The target is an ArsR family transcription regulator from Lactobacillaceae.

Target sequence: MVSSEEALQEFRETIPIFEVLADERRQQIMIELSQHAQGMTVGELTERMHISQPAVSHQLKTLKERHFVAVEHQGTRNYYRVTFDAPLTQVEHLIHTLKADLELKPYLH

Starting minibinder: MTLKEILELFRQAAKESEDPEEKELFLPKAFFFGFMLLSISEDPEERERLLKIVREIVEEIKEAKEEIEEQ

Here is the predicted structure of the unmutated complex.
Amino acid sequence: MVSSEEALQEFRETIPIFEVLADERRQQIMIELSQHAQGMTVGELTERMHISQPAVSHQLKTLKERHFVAVEHQGTRNYYRVTFDAPLTQVEHLIHTLKADLELKPYLH
Amino acid sequence: MTLKEILELFRQAAKESEDPEEKELFLPKAFFFGFMLLSISEDPEERERLLKIVREIVEEIKEAKEEIEEQ
């Protein structure tokens, strides 16, 4: 079993992916999206945020490029949802080192 | 280790650190795992607990960043 000290040493090497989540605006967007299983539009997110719609859209583009959100097109509207598939793959070595339950992959479709 | 234990590992590491730059190293990782647990949880009471924890981590990140900028 990996000790807590050994686990902490391994985590220092995965900083780049976690820097995406260090921004307050992106954290708030992800929290809002997590509470709306059907997804949210840019307009709906903007109503919950205290920043402009262009700023919300910019942060969503960053999150989409880093695979923390996905977009679904329904009619004339784009709905954004949280996804962890690609980010989880990027930290798979870290999760393996911690012997975390990999069976969570089915839950993260 | 479970995902809950991973979350608590990073939270405890940040709590024991007195260096705000080390807090900034550990807290985004705690956010990631706390948020992953929140996203897969189906129990409303567990989701409420996890949401509270995730929001606490957000405030800790903000406080650590403010302390760094004051130096």
């Amino acid at each position: 079993m990996v000790s807590s000290e050994e686990a902490l040493q391994e985590f220092r090497e995965t900083i780049p992916i976690f820097e995406v989540l260090a921004d307050e605006r992106r954290q708030q967007i992800m929290i809002e999206l997590s509470q709306h299983a059907q997804g949210m539009t840019v307009g709906e997110l903007t109503e919950r945020m205290h920043i402009s719609q262009p700023a919300v859209s910019h942060q969503l583009k960053t999150l989409k490029e880093r695979h923390f959100v996905a977009v679904e097109h329904q009619g004339t509207r784009n709905y954004y949802r949280v996804t962890f598939d690609a980010p989880l793959t990027q930290v798979e070595h870290l999760i393996h080192t911690l012997k975390a339950d990999l069976e969570l992959k089915p839950y993260l479709h | 280790m479970t995902l809950k234990e991973i979350l608590e590992l990073f939270r405890q590491a940040a709590k024991e650190s007195e260096d705000p730059e080390e807090k900034e190293l550990f807290l985004p990782k705690a956010f990631f795992f706390g948020f992953m647990l929140l996203s897969i949880s189906e129990d409303p009471e567990e989701r409420e607990r996890l949401l509270k924890i995730v929001r606490e981590i957000v405030e800790e990140i903000k406080e650590a960043k403010e302390e760094i900028e004051e130096q």

All structures and binding outcomes here are computed predictions, and none comes from an experiment.

The K65E variant is predicted to bind far less strongly than the starting design. Lys65, on the binder's third helix, rests against target Ala22 and hydrogen-bonds to its backbone. Glutamate cannot donate that bond, which may be why the variant has no reliable placement on the target. The starting design remains the current lead.

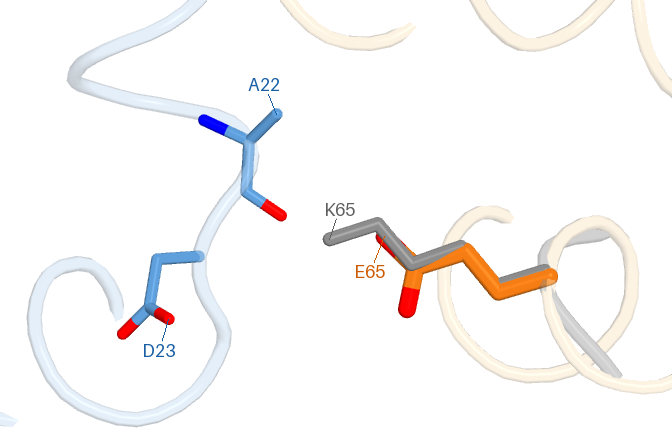
K65E laid onto the earlier pose near target Ala22 and Asp23, with the old side chain gray, the new one orange and target residues blue. In every panel, a dashed line is a polar contact in that particular model; the description keeps to bonds found in a majority of the models.

Once I6L/L51K is introduced, predicted binding becomes much weaker. Ile6, on the binder's first helix, lies against target Leu98, while Leu51 on the third grazes target Ile31 and Gln35. The variant does not dock convincingly, and either the altered branching or the added charge could be responsible.

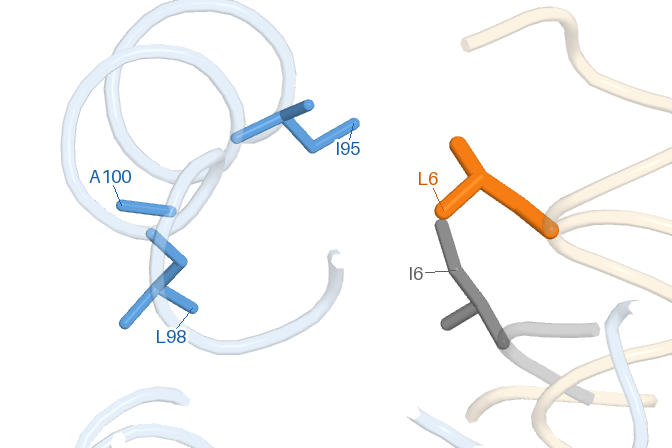
I6L beside target Ile95, Leu98 and Ala100.

With L9P/R47G in place, the design is expected to bind far worse. Binder Leu9 normally meets target Leu8 and Phe11, and binder Arg47 hydrogen-bonds to the backbone of target Ser34. Both give way to residues that tend to destabilize helices, so the lack of a dependable pose could reflect damage to the fold as well as the interface.

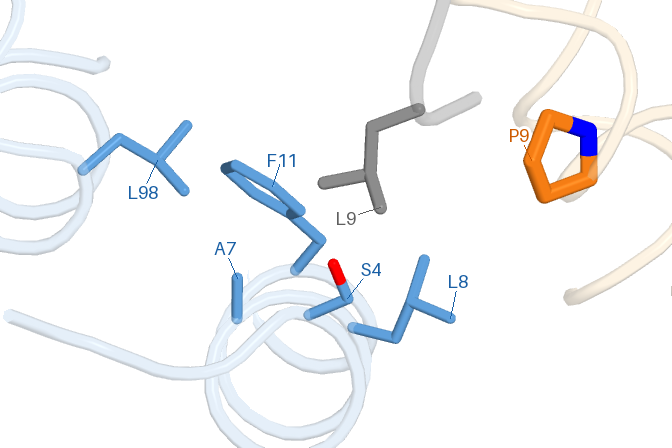
L9P laid onto the earlier pose near target Leu8, Phe11 and Leu98.

The E22R/L51Q variant binds much less strongly in the model. Binder Glu22 only brushes target Arg12, but an arginine there would bring like charges together. Glutamine at binder position 51 puts a polar group near target Ile31. Either could hurt, and the complex is too uncertain to say which.

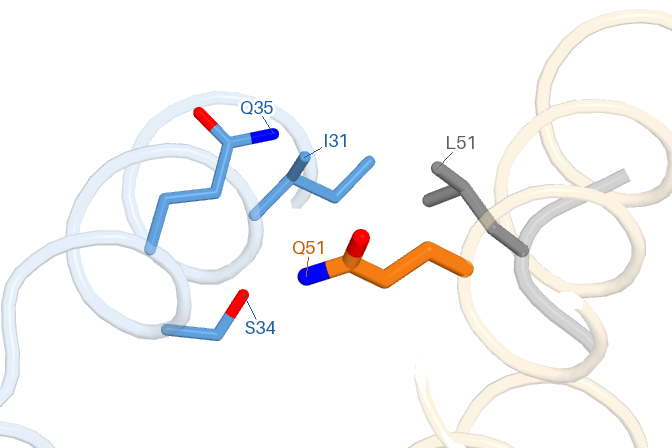
L51Q beside target Ile31, Ser34 and Gln35.

Introducing F26N/V54L makes for a weaker predicted binder. Binder Phe26 skims target Leu8 and Arg12, whereas asparagine keeps no consistent contact. Leucine at binder position 54 sits on target Ile31, as valine did. The binder also shifts, and its first helix loses target Leu98 and a contact with Phe11 while picking up Ile95. The new contacts apparently do not repay the losses.

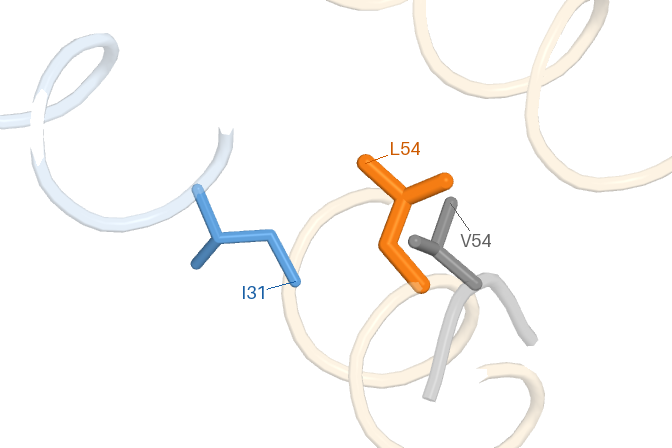
V54L against target Ile31.

With A13K/L38I, modelled binding is far worse and no clear arrangement emerges. Binder Ala13 and Leu38 make only glancing contact with target Leu8 and Ser34, respectively, so the contacts do not explain a drop this large.

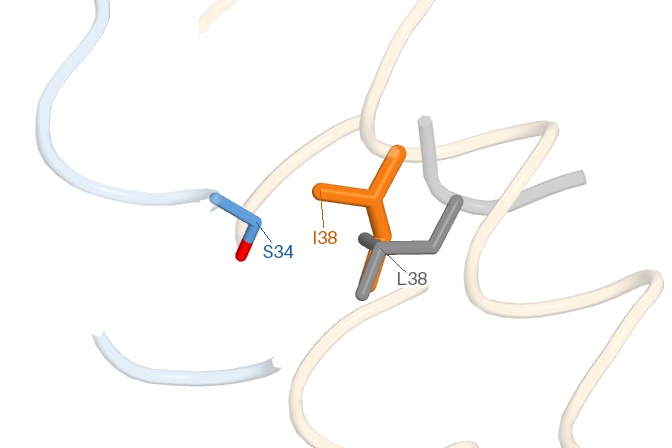
L38I next to target Ser34.

The L9T variant is expected to bind far less strongly, and its position on the target is unresolved. Threonine is shorter and more polar than the leucine that lay against target Leu8 and Phe11, and less at home in a helix. Together with the proline variant, this suggests that binder position 9 needs a hydrophobic residue that supports the helix.

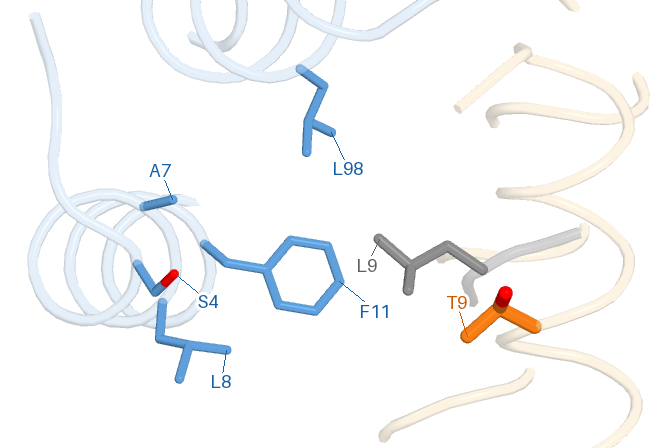
L9T near target Leu8, Phe11 and Leu98.

Once K29W is introduced, the design becomes a much weaker binder in the prediction. Lys29, on the binder's second helix, lies along target Phe11 and Phe18. Tryptophan keeps both and adds target Thr14 and Leu94, but binder Met1 and Ile6 lose target Leu98, and binder Pro28 loses target Phe18. The bulky ring may be making its contacts at the expense of the surrounding fit.

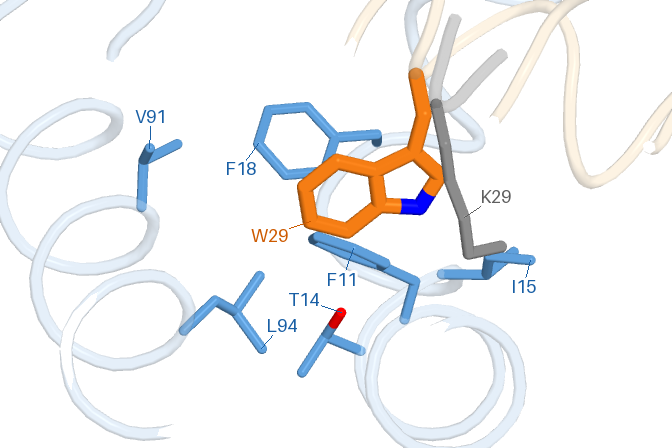
K29W among target Phe11, Thr14, Phe18 and Leu94.

With E24S/K62Y in place, computed binding is far poorer. Binder Glu24 is marginally in touch with target Ala22, as is binder Lys62 with the target's own Glu24. Tyrosine would give up any attraction to that acid, but without a trustworthy structure these light contacts explain little.

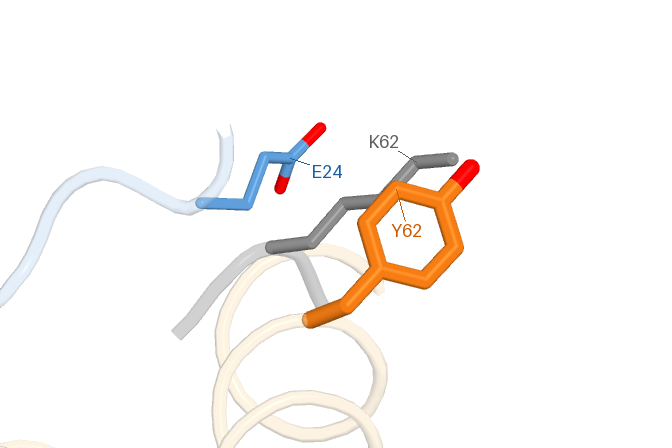
K62Y near target Glu24.

The F33I/R55L variant is predicted to bind much less tightly and has no well-defined pose. In the current lead, binder Phe33 just reaches target Ile95, and binder Arg55 just reaches target Ile31. Losing the ring or the charge could matter, and the pair cannot be separated here.

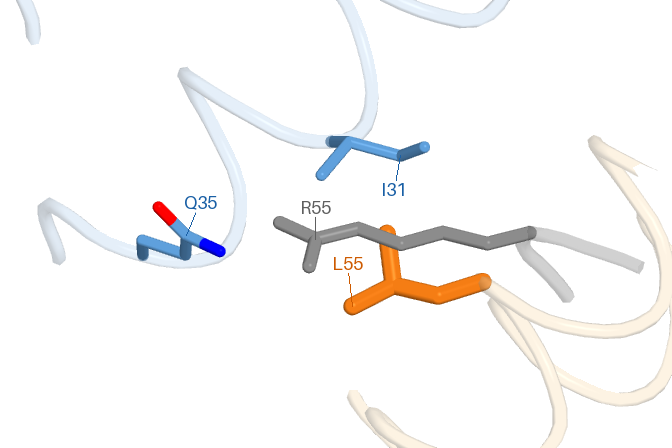
R55L near target Ile31 and Gln35.

Once F32M is made, predicted affinity falls sharply. Binder Phe32 fills a hydrophobic pocket lined by target Phe18, Leu21, Phe68, Phe84, Pro87 and Val91. Methionine is also hydrophobic, yet the variant fails to settle on the target, suggesting that the pocket needs the breadth and rigidity of a ring.

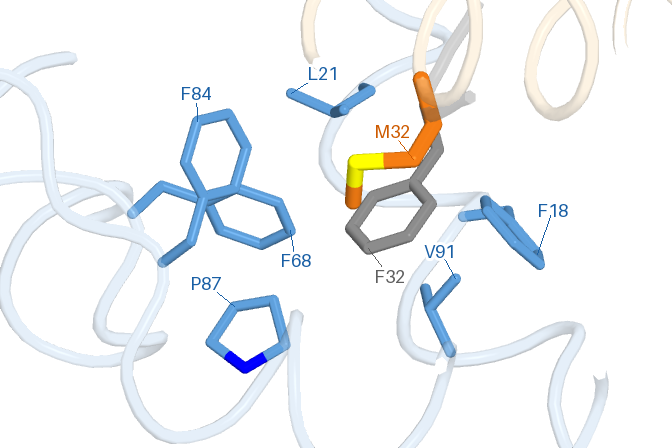
F32M among target Phe18, Leu21, Phe68, Phe84, Pro87 and Val91.

With F31S in place, the design is expected to bind worse. Binder Phe31 covers target Leu21, Gln27 and Ile31, while serine scarcely reaches Leu21. The binder moves, gaining contacts along its second helix and shedding others along its first. The lost nonpolar coverage is the likely cost.

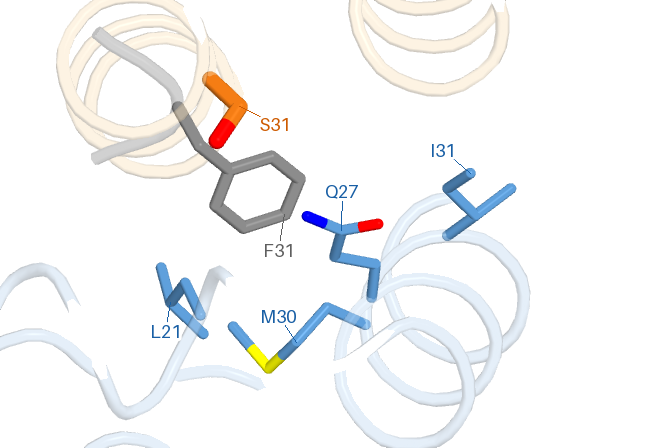
F31S facing target Leu21, Gln27, Met30 and Ile31.

The L51P variant binds far less strongly in the model and cannot be placed with confidence. Since binder Leu51 only grazes target Ile31 and Gln35, disruption of the third helix by proline is a likelier cause than lost contact. None of the edits so far is kept.

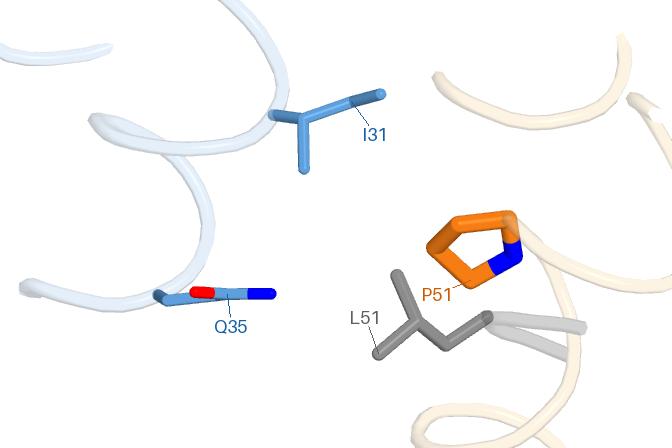
L51P beside target Ile31 and Gln35.

Once I6Y/K29L is introduced, the design is predicted to become a far tighter binder. Binder Tyr6 lies on target Ile95, where isoleucine met Leu98, and binder Leu29 sits against target Phe18 and Leu94, where lysine met Phe11 and Phe18. The pose shifts, giving binder Glu24 a salt bridge to target Arg12 and bringing binder Leu25 and Phe31 onto target Leu8 and Met30, respectively. Some contacts go, including that of binder Phe10 with target Phe11.

Leucine plausibly suits this nonpolar patch because it removes a charge without tryptophan's bulk, but neither edit is tested alone, so the credit belongs to the pair. Both are carried forward in what is now the current lead.

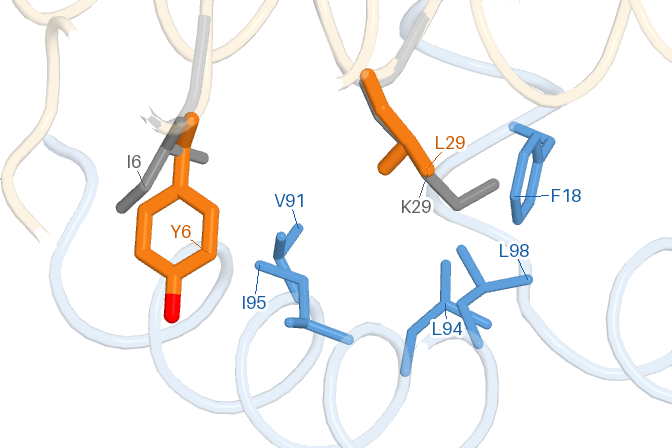
I6Y/K29L, with the old binder laid onto the new pose, near target Phe18, Leu94, Ile95 and Leu98.

With E21D/L38F added, predicted binding is worse than for the current lead. Binder Glu21 makes a backbone hydrogen bond with target Arg12 that the aspartate variant does not maintain. Phenylalanine extends binder position 38 from target Ser34 to Gln35, but binder Leu51 loses its hold on that glutamine. These losses may outweigh a new hydrogen bond from binder Ser39 to target Ser34, and the pair is dropped.

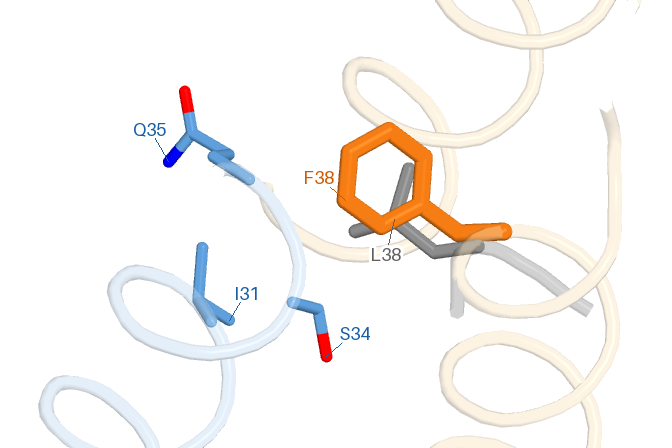
L38F beside target Ile31, Ser34 and Gln35.

The S39F/R47K variant is expected to bind less strongly. Phenylalanine presses on target Ser34, Val82 and Phe84, which binder Ser39 only brushes. At binder position 47, arginine skims target Ser34 and Gln35, and lysine just Ser34. The contacts offer no clear reason for the decline, and neither edit is retained.

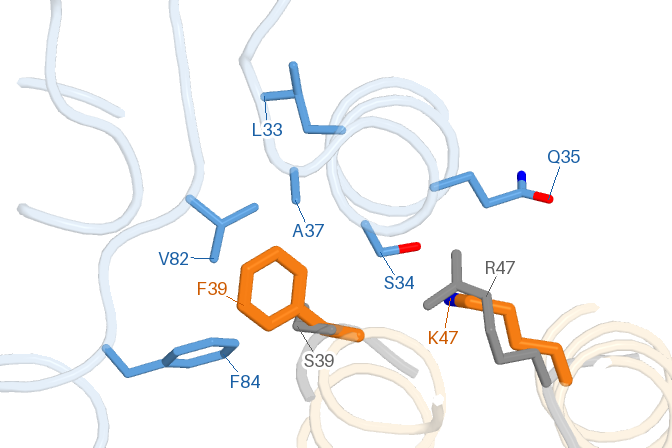
S39F/R47K near target Ser34, Gln35, Val82 and Phe84.

Introducing F33Y makes the modelled binding tighter. In the current lead, binder Phe33 rests on target Val91 and Ile95, and tyrosine keeps both while reaching Leu88. Binder Leu29 also gains target Val91, and binder Ser39 closes on target Ser34. The benefit seems to come from preserving the ring while extending it a little. This variant becomes the current lead.

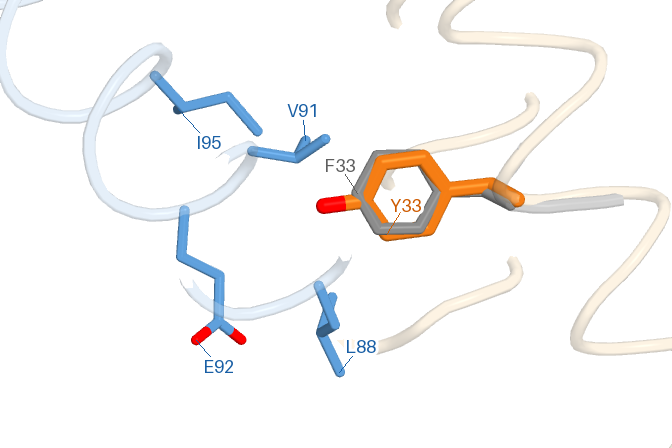
F33Y alongside target Leu88, Val91, Glu92 and Ile95.

With L51Q/K65Y in place, the design is predicted to bind far worse, and its docking becomes unreliable. The edits replace the leucine lying on target Gln35 and the lysine bonded to the backbone of target Ala22. The result echoes K65E, but L51Q has also appeared in a much weaker variant, so the cause is unresolved. The current lead stands.

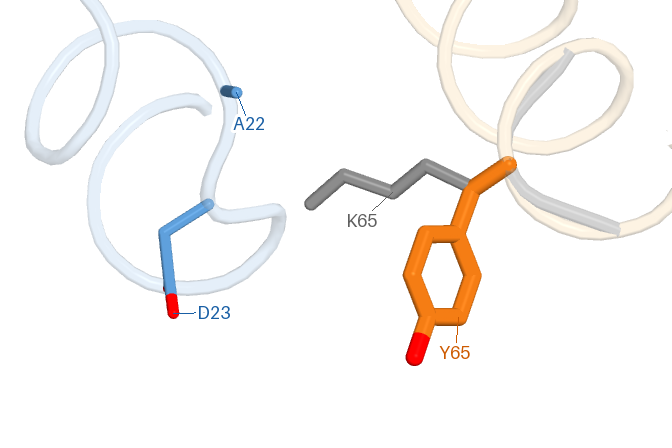
K65Y laid onto the earlier pose near target Ala22 and Asp23.

The F35L/K62E variant is predicted to bind about as strongly as the current lead. Binder Phe35 spans target Met30, Ser34, Val82 and Phe84, and leucine keeps Met30 and Phe84 while adding Ile31. Binder Phe31 loses target Met30, and binder position 62 loses its faint contact with target Glu24. A smaller hydrophobic side chain seems tolerable at position 35, at least in this pairing, but the edits are not adopted.

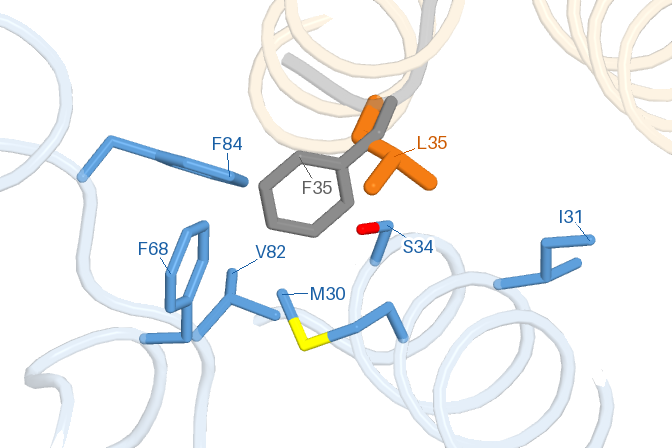
F35L among target Met30, Ile31, Ser34, Val82 and Phe84.

The best design overall carries I6Y/K29L/F33Y. It has a confidently modelled interface and is predicted to bind far better than the start.

Final sequence: MTLKEYLELFRQAAKESEDPEEKELFLPLAFFYGFMLLSISEDPEERERLLKIVREIVEEIKEAKEEIEEQ

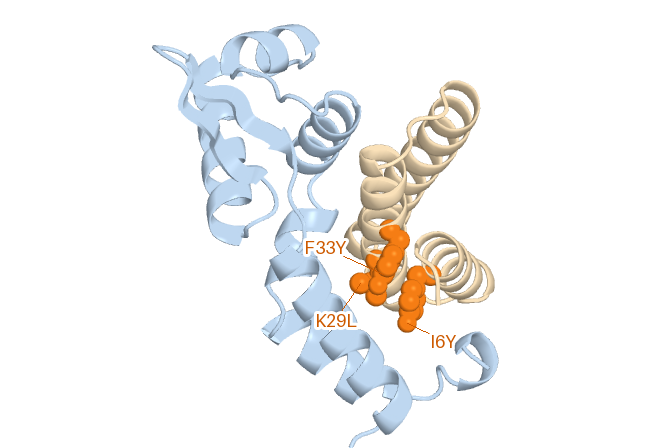
The whole final complex, with the target pale blue, the binder pale orange and the side chains changed by I6Y/K29L/F33Y as orange spheres.

The predictions favor a binder whose second helix presents a closely fitted hydrophobic face. Phenylalanine is preferred at binder position 32, in the pocket around target Leu21, Phe68, Phe84 and Val91, and at 31, over target Leu21, Gln27, Met30 and Ile31. Tyrosine at binder position 33 suits target Leu88, Val91 and Ile95. Leucine at binder position 29, against target Phe18 and Val91, is favored together with tyrosine at 6, against target Ile95. Binder position 35 appears to accept phenylalanine or leucine.

Around that core, the models favor keeping binder Leu9, which ends up on target Tyr107 and Leu108, and binder Lys65, bonded to the backbone of target Ala22. The best design also pairs binder Glu24 with target Arg12, though that salt bridge is never tested alone. The predictions argue against proline within the binder's helices, against giving up the rings at 31 and 32, against tryptophan at 29 and against an acid at 65. Variants with added rings at 38 or 39 also fare worse, albeit alongside other edits, so touching more of this target does not by itself improve predicted binding.